# Minibinder design against phosphoheptose isomerase

The starting design was a helical minibinder of 66 residues, modelled against phosphoheptose isomerase from Eubacteriales.

Target sequence: MKQSSVEFIEQFKKENPALLEQAGCAGEAVELLAQCYHSGGKVLVCGNGGSASDSEHIVGELMKGFIKKRPLDHCELERLEQNTKDEAELKWMGENLQRGLPAISLVSQSALLTAFANDAEPKLVFAQQVMGYGQERDIFIGLSTSGNSENVVYGAKAAKSQGMDVISFTGARDSRLSEISSVVLRSNETETYKVQEEHIKLYHLICAVLENEMFER

Starting design: SSEAIDDFVPMIMREFAKHDEGFTKRYRDELDALAERIRNGELSDEESYDAQFALKRRFREAVAAR

Folding the sequences together gives this model.
Amino acid sequence: MKQSSVEFIEQFKKENPALLEQAGCAGEAVELLAQCYHSGGKVLVCGNGGSASDSEHIVGELMKGFIKKRPLDHCELERLEQNTKDEAELKWMGENLQRGLPAISLVSQSALLTAFANDAEPKLVFAQQVMGYGQERDIFIGLSTSGNSENVVYGAKAAKSQGMDVISFTGARDSRLSEISSVVLRSNETETYKVQEEHIKLYHLICAVLENEMFER
Amino acid sequence: SSEAIDDFVPMIMREFAKHDEGFTKRYRDELDALAERIRNGELSDEESYDAQFALKRRFREAVAAR
């Protein structure tokens, strides 16, 4: 891990003393995610309700610049040039596209969600997408304030069957999700919205530090 | 690039630290040899990623069998 990433985590600990242990776990999550992305893997992420919104928020922070600019590299620009003859169009695309870290929220496929709700087993819709998308190099991220949301747990079990690592965001107690996770980001709050507020702080930290690991500035 | 090995080493070493050194020695030795080969350019990127994931899988399977 870069020294600047270590310093970012240490500053977070100073600003958030209630999250000291969790900041260490966030560092472990970053190392898993950096290995995933360096090896050409992707993130599959899910949750329910407010945690479904969190899963889409994480995708948005991974797929384009969060706190850094992520310009295309020279190889990406060269490939773009191969298929773009218009100089103004090439310049405009090359200046405005950003490098992304591949991520898919499993809550965002509306047609599949309705098909599973009507024609199949609704609680397996996340697990089904893991069977379709998941590869050993990929990371599954599950958000569940209780840690026991059945559809998230089934998604995590499917991820484990594909050889994937699981990162989870949970409440304070041991849970079905925490039991099968490689890294667990716990909240010590008891109310759902307060758990989610702590989850937001932690995945902002993870996404910022991961961006610092993956991109030069 | 072989940058994945620099993230893999600290991650897997934390897993090793959860177990006695006698049990983990063969996997630590395997890791050291793999890291050396990758840093010397002896493996393609794909071969490097496959070897890293294979080591992690074998270690976790050995832990589960205890």

The binder's first helix lay along the target helix spanning Glu28 to Ser39. Its third helix reached the end of that stretch and formed salt bridges with target Glu136, Arg137 and Asp165. All structures and binding outcomes here were computed by a model, not measured. Each trial mutated the working design, the best so far, and was compared with it.

## 1. Asp7→Phe

Asp7, in the binder's first helix, touched target Ala34 and Gln35, hydrogen-bonded to His38 and sat near the like-charged Glu213. Replacing it with phenylalanine brought a large predicted gain and was carried forward. The ring rested against target Glu31, Ala34, Gln35, His38 and Glu213, probably burying more surface while removing a repulsion. Binder Gln52 also gained a hydrogen bond to target Gln35.

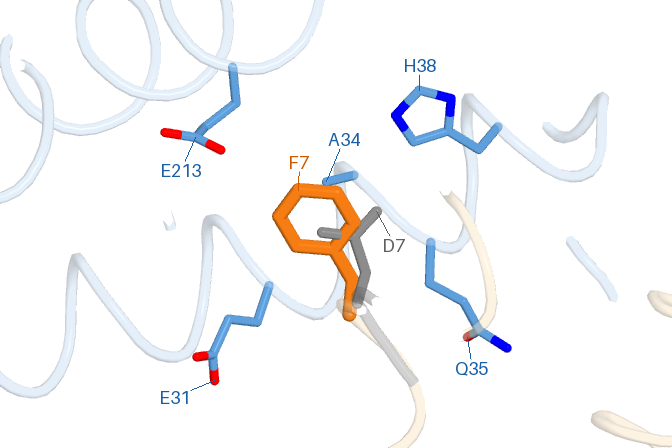
Asp7→Phe beside target Glu31, Ala34, Gln35, His38 and Glu213, with the old side chain gray, the new one orange and target residues blue. Here and below, any dashes link polar atoms that lie close in one sampled model; the discussion ignores those that don't recur across predictions.

## 2. Pro10→Asn

Binder Pro10 leaned on target Glu31. The asparagine variant was far inferior by the score. Asn10 only grazed target Glu28, and the binder moved, taking Phe7 off target Ala34, Gln35 and His38. Proline's compact ring may have helped seat the first helix.

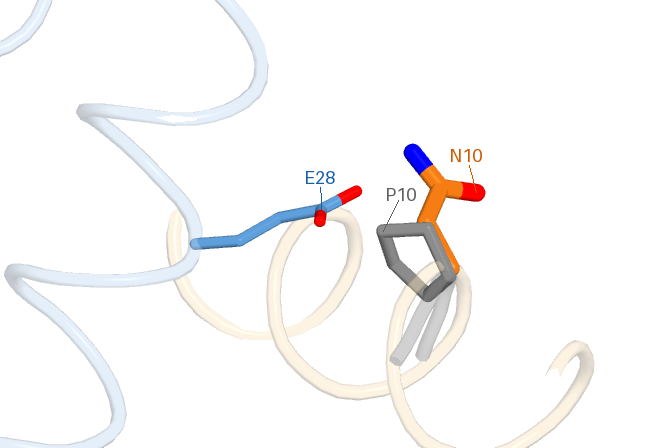
Pro10→Asn near target Glu28, with the old binder superimposed on the new pose.

## 3. Tyr49→Asn

Tyr49, in the binder's third helix, touched target His38, Ser39 and Arg137 and hydrogen-bonded to the His38 backbone. Asparagine left predicted binding about level, and tyrosine stayed. Asn49 hydrogen-bonded to target Ser39, which binder Phe53 now touched too, perhaps compensating for the missing ring.

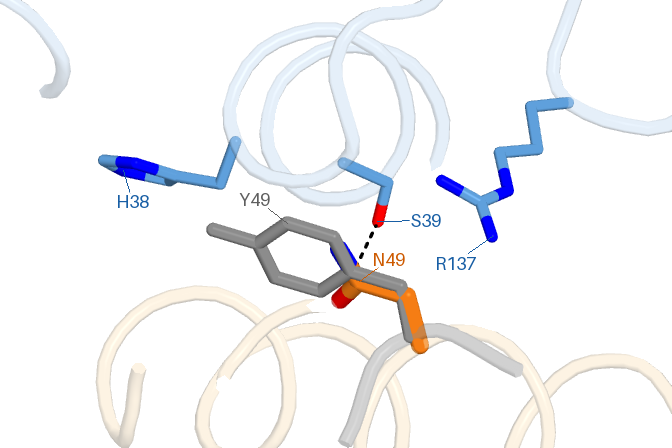
Tyr49→Asn with target His38, Ser39 and Arg137.

## 4. Asp50→Ile

Binder Asp50 formed a salt bridge with target Arg137. Isoleucine there made a poorer predicted binder. It found no lasting partner, and binder Tyr49 also lost touch with Arg137. The missing charge pair was the likely cost.

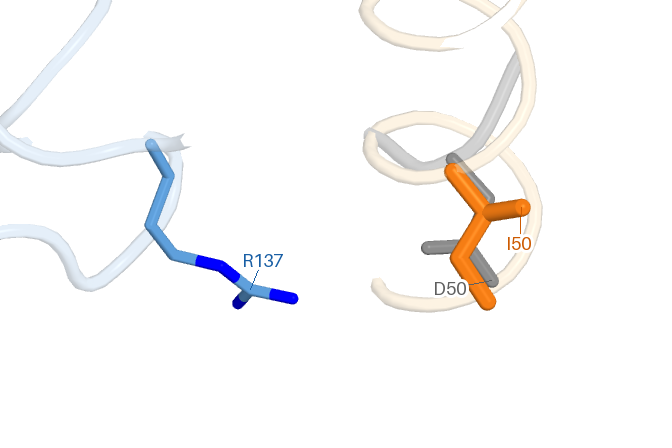
Asp50→Ile beside target Arg137.

## 5. Glu3→Tyr, Tyr49→Gln and Arg60→Tyr

Binder Glu3 touched target His38, and Tyr49 met His38, Ser39 and Arg137. Binder Arg60 paired with target Asp165, close to the like-charged Lys160. Together the mutations caused a large predicted loss. The model could not place this variant reliably, so contacts offered no explanation and no single mutation could be blamed.

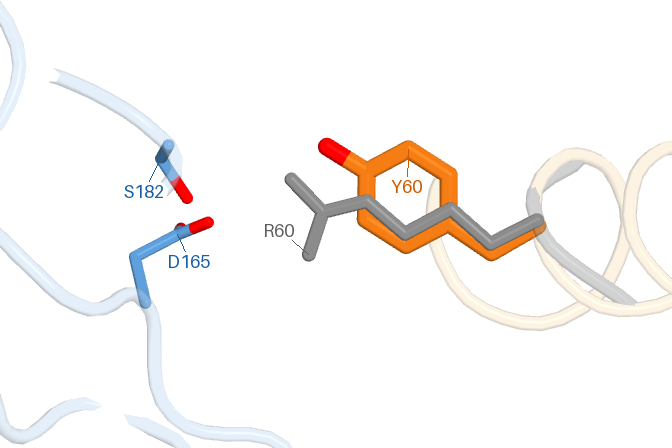
Arg60→Tyr near target Asp165 and Ser182, with the variant superimposed on the earlier pose.

## 6. Gln52→Ile

Gln52, in the binder's third helix, hydrogen-bonded to target Gln35. By the score, isoleucine was far inferior. It made no persistent contact, and binder Phe7 and Pro10 both came away from target Glu31. The glutamine's bond, which isoleucine cannot form, may have steadied the wider interface.

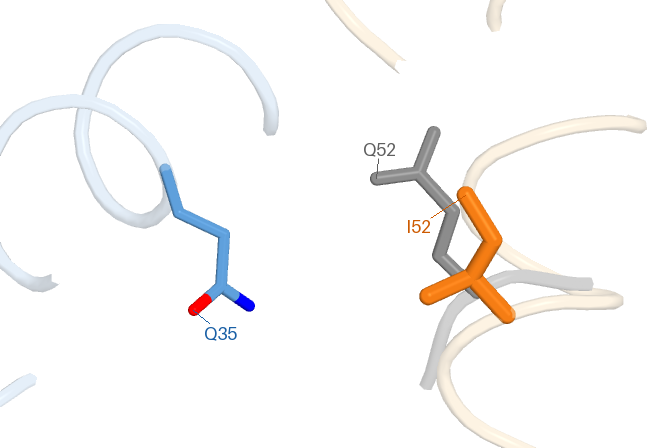
Gln52→Ile beside target Gln35.

## 7. Tyr49→Gly

This mutation removed the binder side chain lying against target His38, Ser39 and Arg137. A predicted loss followed. Gly49 only brushed Arg137, and binder Glu46 lost its salt bridge to that residue. Since asparagine was tolerated, the position seemed to need a side chain reaching target Ser39; glycine may also have loosened the helix.

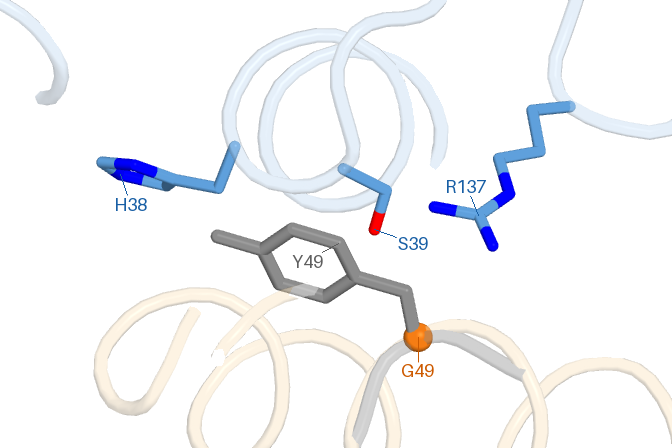
Tyr49→Gly with target His38, Ser39 and Arg137.

## 8. Phe7→Asp, Met11→Leu and Phe53→Tyr

Binder Phe7 covered the target patch around Ala34, Met11 touched target Leu32, and Phe53 met target Gln35, Glu136 and Arg137. The combination was a much poorer predicted binder. Leu11 reached target Glu31, Leu32 and Gln35, and Tyr53 hydrogen-bonded to Ser39, but Asp7 retained only Gln35 and His38. Undoing the first trial was the likeliest cause, though this variant did not isolate it.

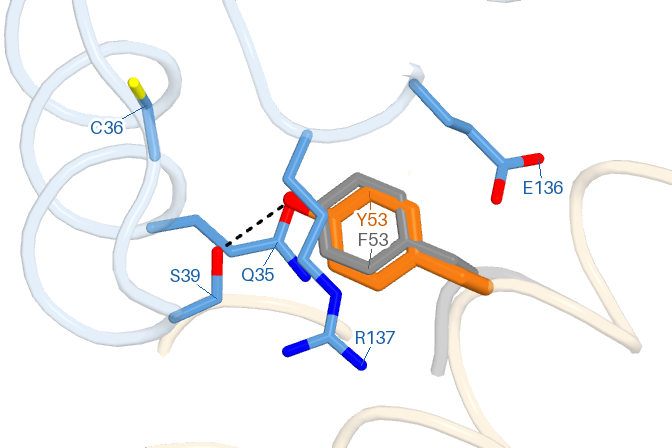
Phe53→Tyr among target Gln35, Cys36, Ser39, Glu136 and Arg137.

## 9. Glu46→Lys, Asp50→Ile and Arg57→Gln

Binder Glu46 and Asp50 paired with target Arg137, and binder Arg57 with target Glu136. The triple variant was inferior by the score. In a displaced pose, Lys46 and Ile50 lay against target His38, while Gln57 scarcely reached Glu136. Losing complementary charges plausibly let the binder slide.

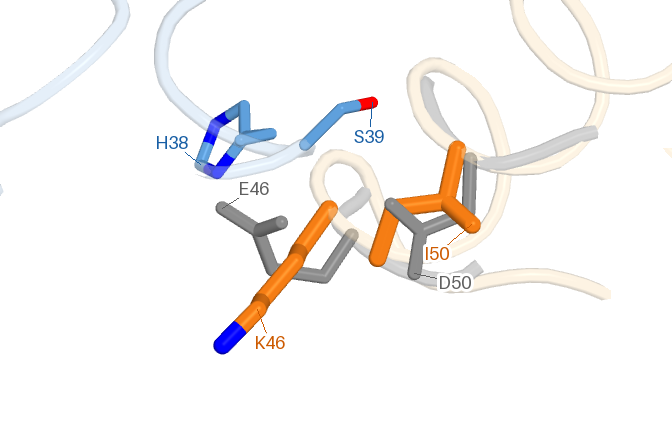
Asp50→Ile and Glu46→Lys near target His38 and Ser39, with the old binder superimposed on the new pose.

## 10. Asp50→Glu

This mutation lengthened the binder's acidic partner for target Arg137 by one methylene. The predicted loss was large. Glu50 kept the salt bridge, but the binder shifted and Phe7 left its patch for target Met1 and Gly27. Side-chain length apparently mattered as well as charge.

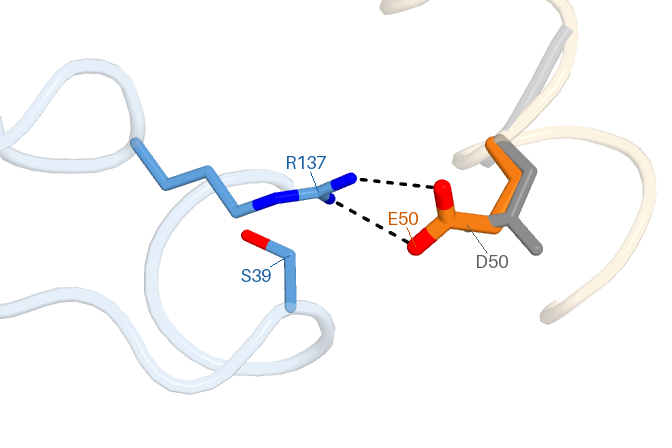
Asp50→Glu near target Ser39 and Arg137, with the old binder superimposed on the new pose.

## 11. Phe8→Met

Phe8, in the binder's first helix, rested on target Gln35. Methionine proved far inferior by the score. Met8 met target Glu31 and Leu32 instead, and binder Phe7 again left its patch as the binder moved. The rigid ring may have held the helix in register better than a flexible chain.

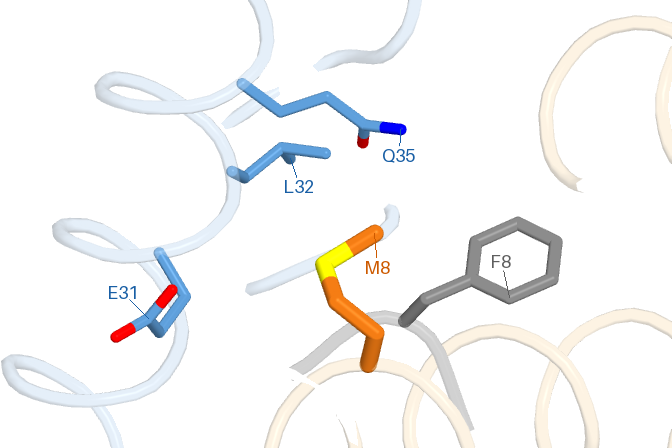
Phe8→Met near target Glu31, Leu32 and Gln35, with the old binder superimposed on the new pose.

## 12. Met11→Ile

Binder Met11 touched only target Leu32. Isoleucine made a better predicted binder and joined the working design. Ile11 contacted target Glu31, Leu32 and Gln35, suggesting that a branched hydrophobic group fitted this surface more snugly. Leucine had made the same contacts in trial 8 but was never tested alone.

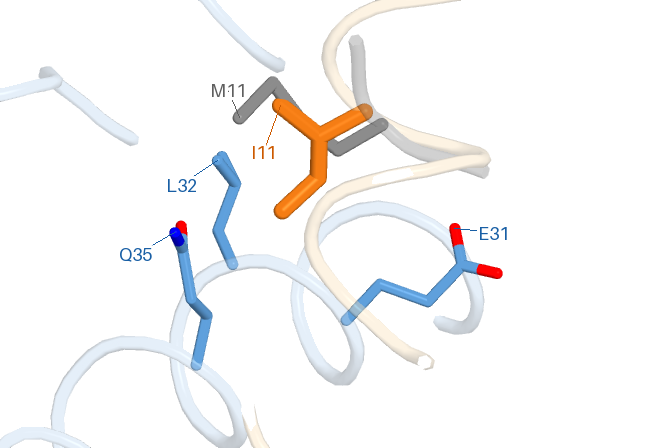
Met11→Ile with target Glu31, Leu32 and Gln35.

## 13. Phe53→Tyr, Lys56→Arg and Glu61→Arg

Binder Phe53 touched target Gln35, Glu136 and Arg137, Lys56 paired with target Asp165, and Glu61 had no regular partner. The variant was superior by the score, and all three mutations were kept. Tyr53 hydrogen-bonded to target Ser39, Arg56 added a bond to the target Gly163 backbone while retaining Asp165, and Arg61 stayed clear of the target. The added bonds may have outweighed lost contacts from binder Glu3 and Glu46, but no mutation could be credited alone.

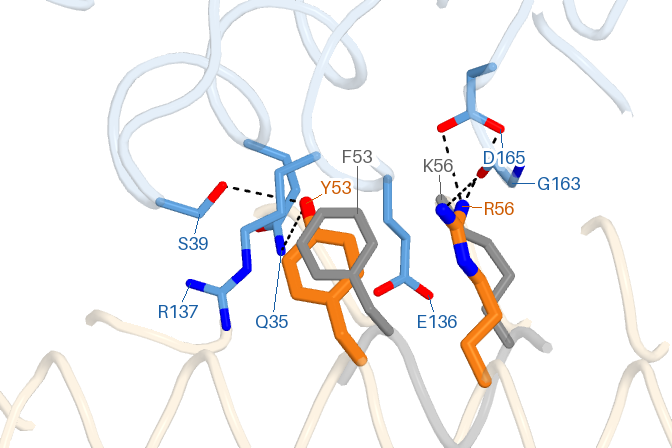
Phe53→Tyr and Lys56→Arg with target Gln35, Ser39, Glu136, Arg137, Gly163 and Asp165.

## 14. Asp50→Glu

Binder Asp50 still paired with target Arg137 in the updated working design. Glutamate again produced a large predicted loss. This time the salt bridge vanished, and Glu50 only skimmed target His38 in an altered pose, supporting the inference that the shorter acid fitted better.

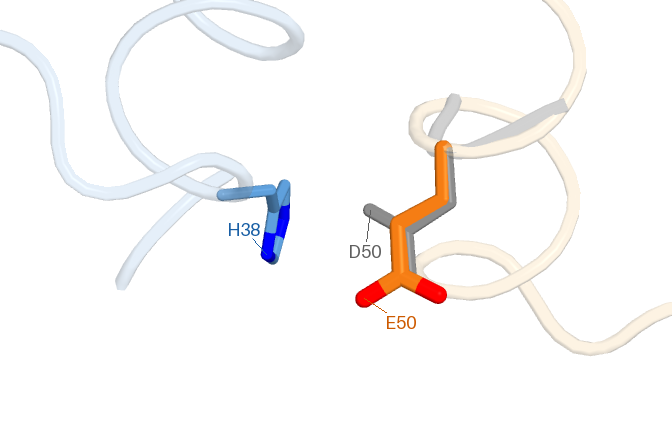
Asp50→Glu near target His38, with the old binder superimposed on the new pose.

## 15. Tyr49→Thr, Asp50→Thr and Tyr53→Ala

Binder Tyr49 touched target Gln35, His38 and Ser39, Asp50 paired with Arg137, and Tyr53 met Ser39, Glu136 and Arg137. The result was a much poorer predicted binder, with no dependable placement. Removing both rings and the acid probably stripped the third helix of its footing, though their shares could not be separated.

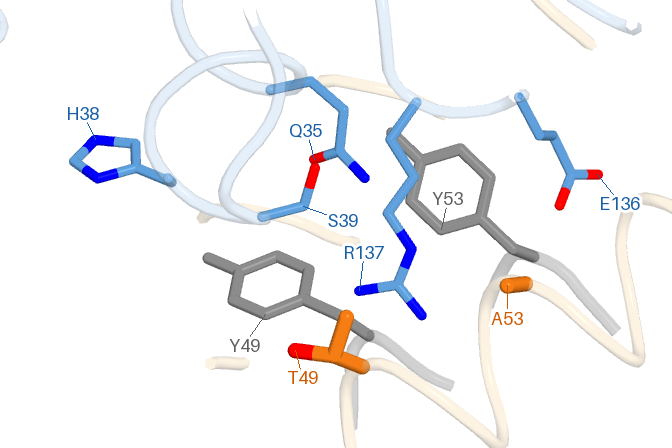
Tyr53→Ala and Tyr49→Thr near target Gln35, His38, Ser39, Glu136 and Arg137, with the variant superimposed on the earlier pose.

## 16. Phe7→Thr

Binder Phe7 lay across target Glu31, Ala34, Gln35 and His38. With threonine, the score was far inferior. The binder repositioned, leaving Thr7 against target Glu28 and Glu31. Like aspartate, threonine was probably too small and polar to cover the patch.

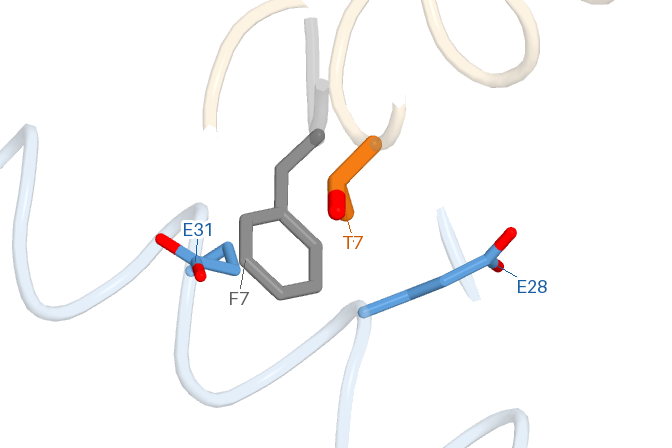
Phe7→Thr near target Glu28 and Glu31, with the old binder superimposed on the new pose.

## What the predictions favor

The best design came from trial 13 and carried Asp7→Phe, Met11→Ile, Phe53→Tyr, Lys56→Arg and Glu61→Arg. It was a far better predicted binder than the start, with a confidently modelled interface.

Final design: SSEAIDFFVPIIMREFAKHDEGFTKRYRDELDALAERIRNGELSDEESYDAQYALRRRFRRAVAAR

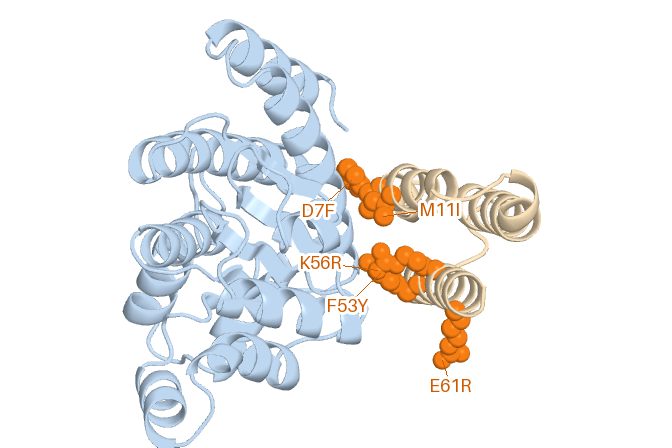
The final complex, with the target pale blue, the binder pale orange and side chains that differ from the start as orange spheres.

Along the target's Glu31–His38 stretch, the predictions favor nonpolar cover from the binder's first helix: aromatic rings at positions 7 and 8, proline at 10 and a branched isoleucine at 11.

From the third helix, they favor matched polar groups: Gln52 for target Gln35, a short Asp50 for target Arg137, and a side chain at 49 that reaches target Ser39. The best design also placed binder Tyr53 at target Ser39, Arg57 at target Glu136, and Arg56 and Arg60 at target Gly163 and Asp165, although none of these was tested singly.

The predictions argue against small polar residues at binder position 7, asparagine at 10, methionine at 8, glycine at 49, isoleucine at 50 or 52, and even the conservative glutamate at 50.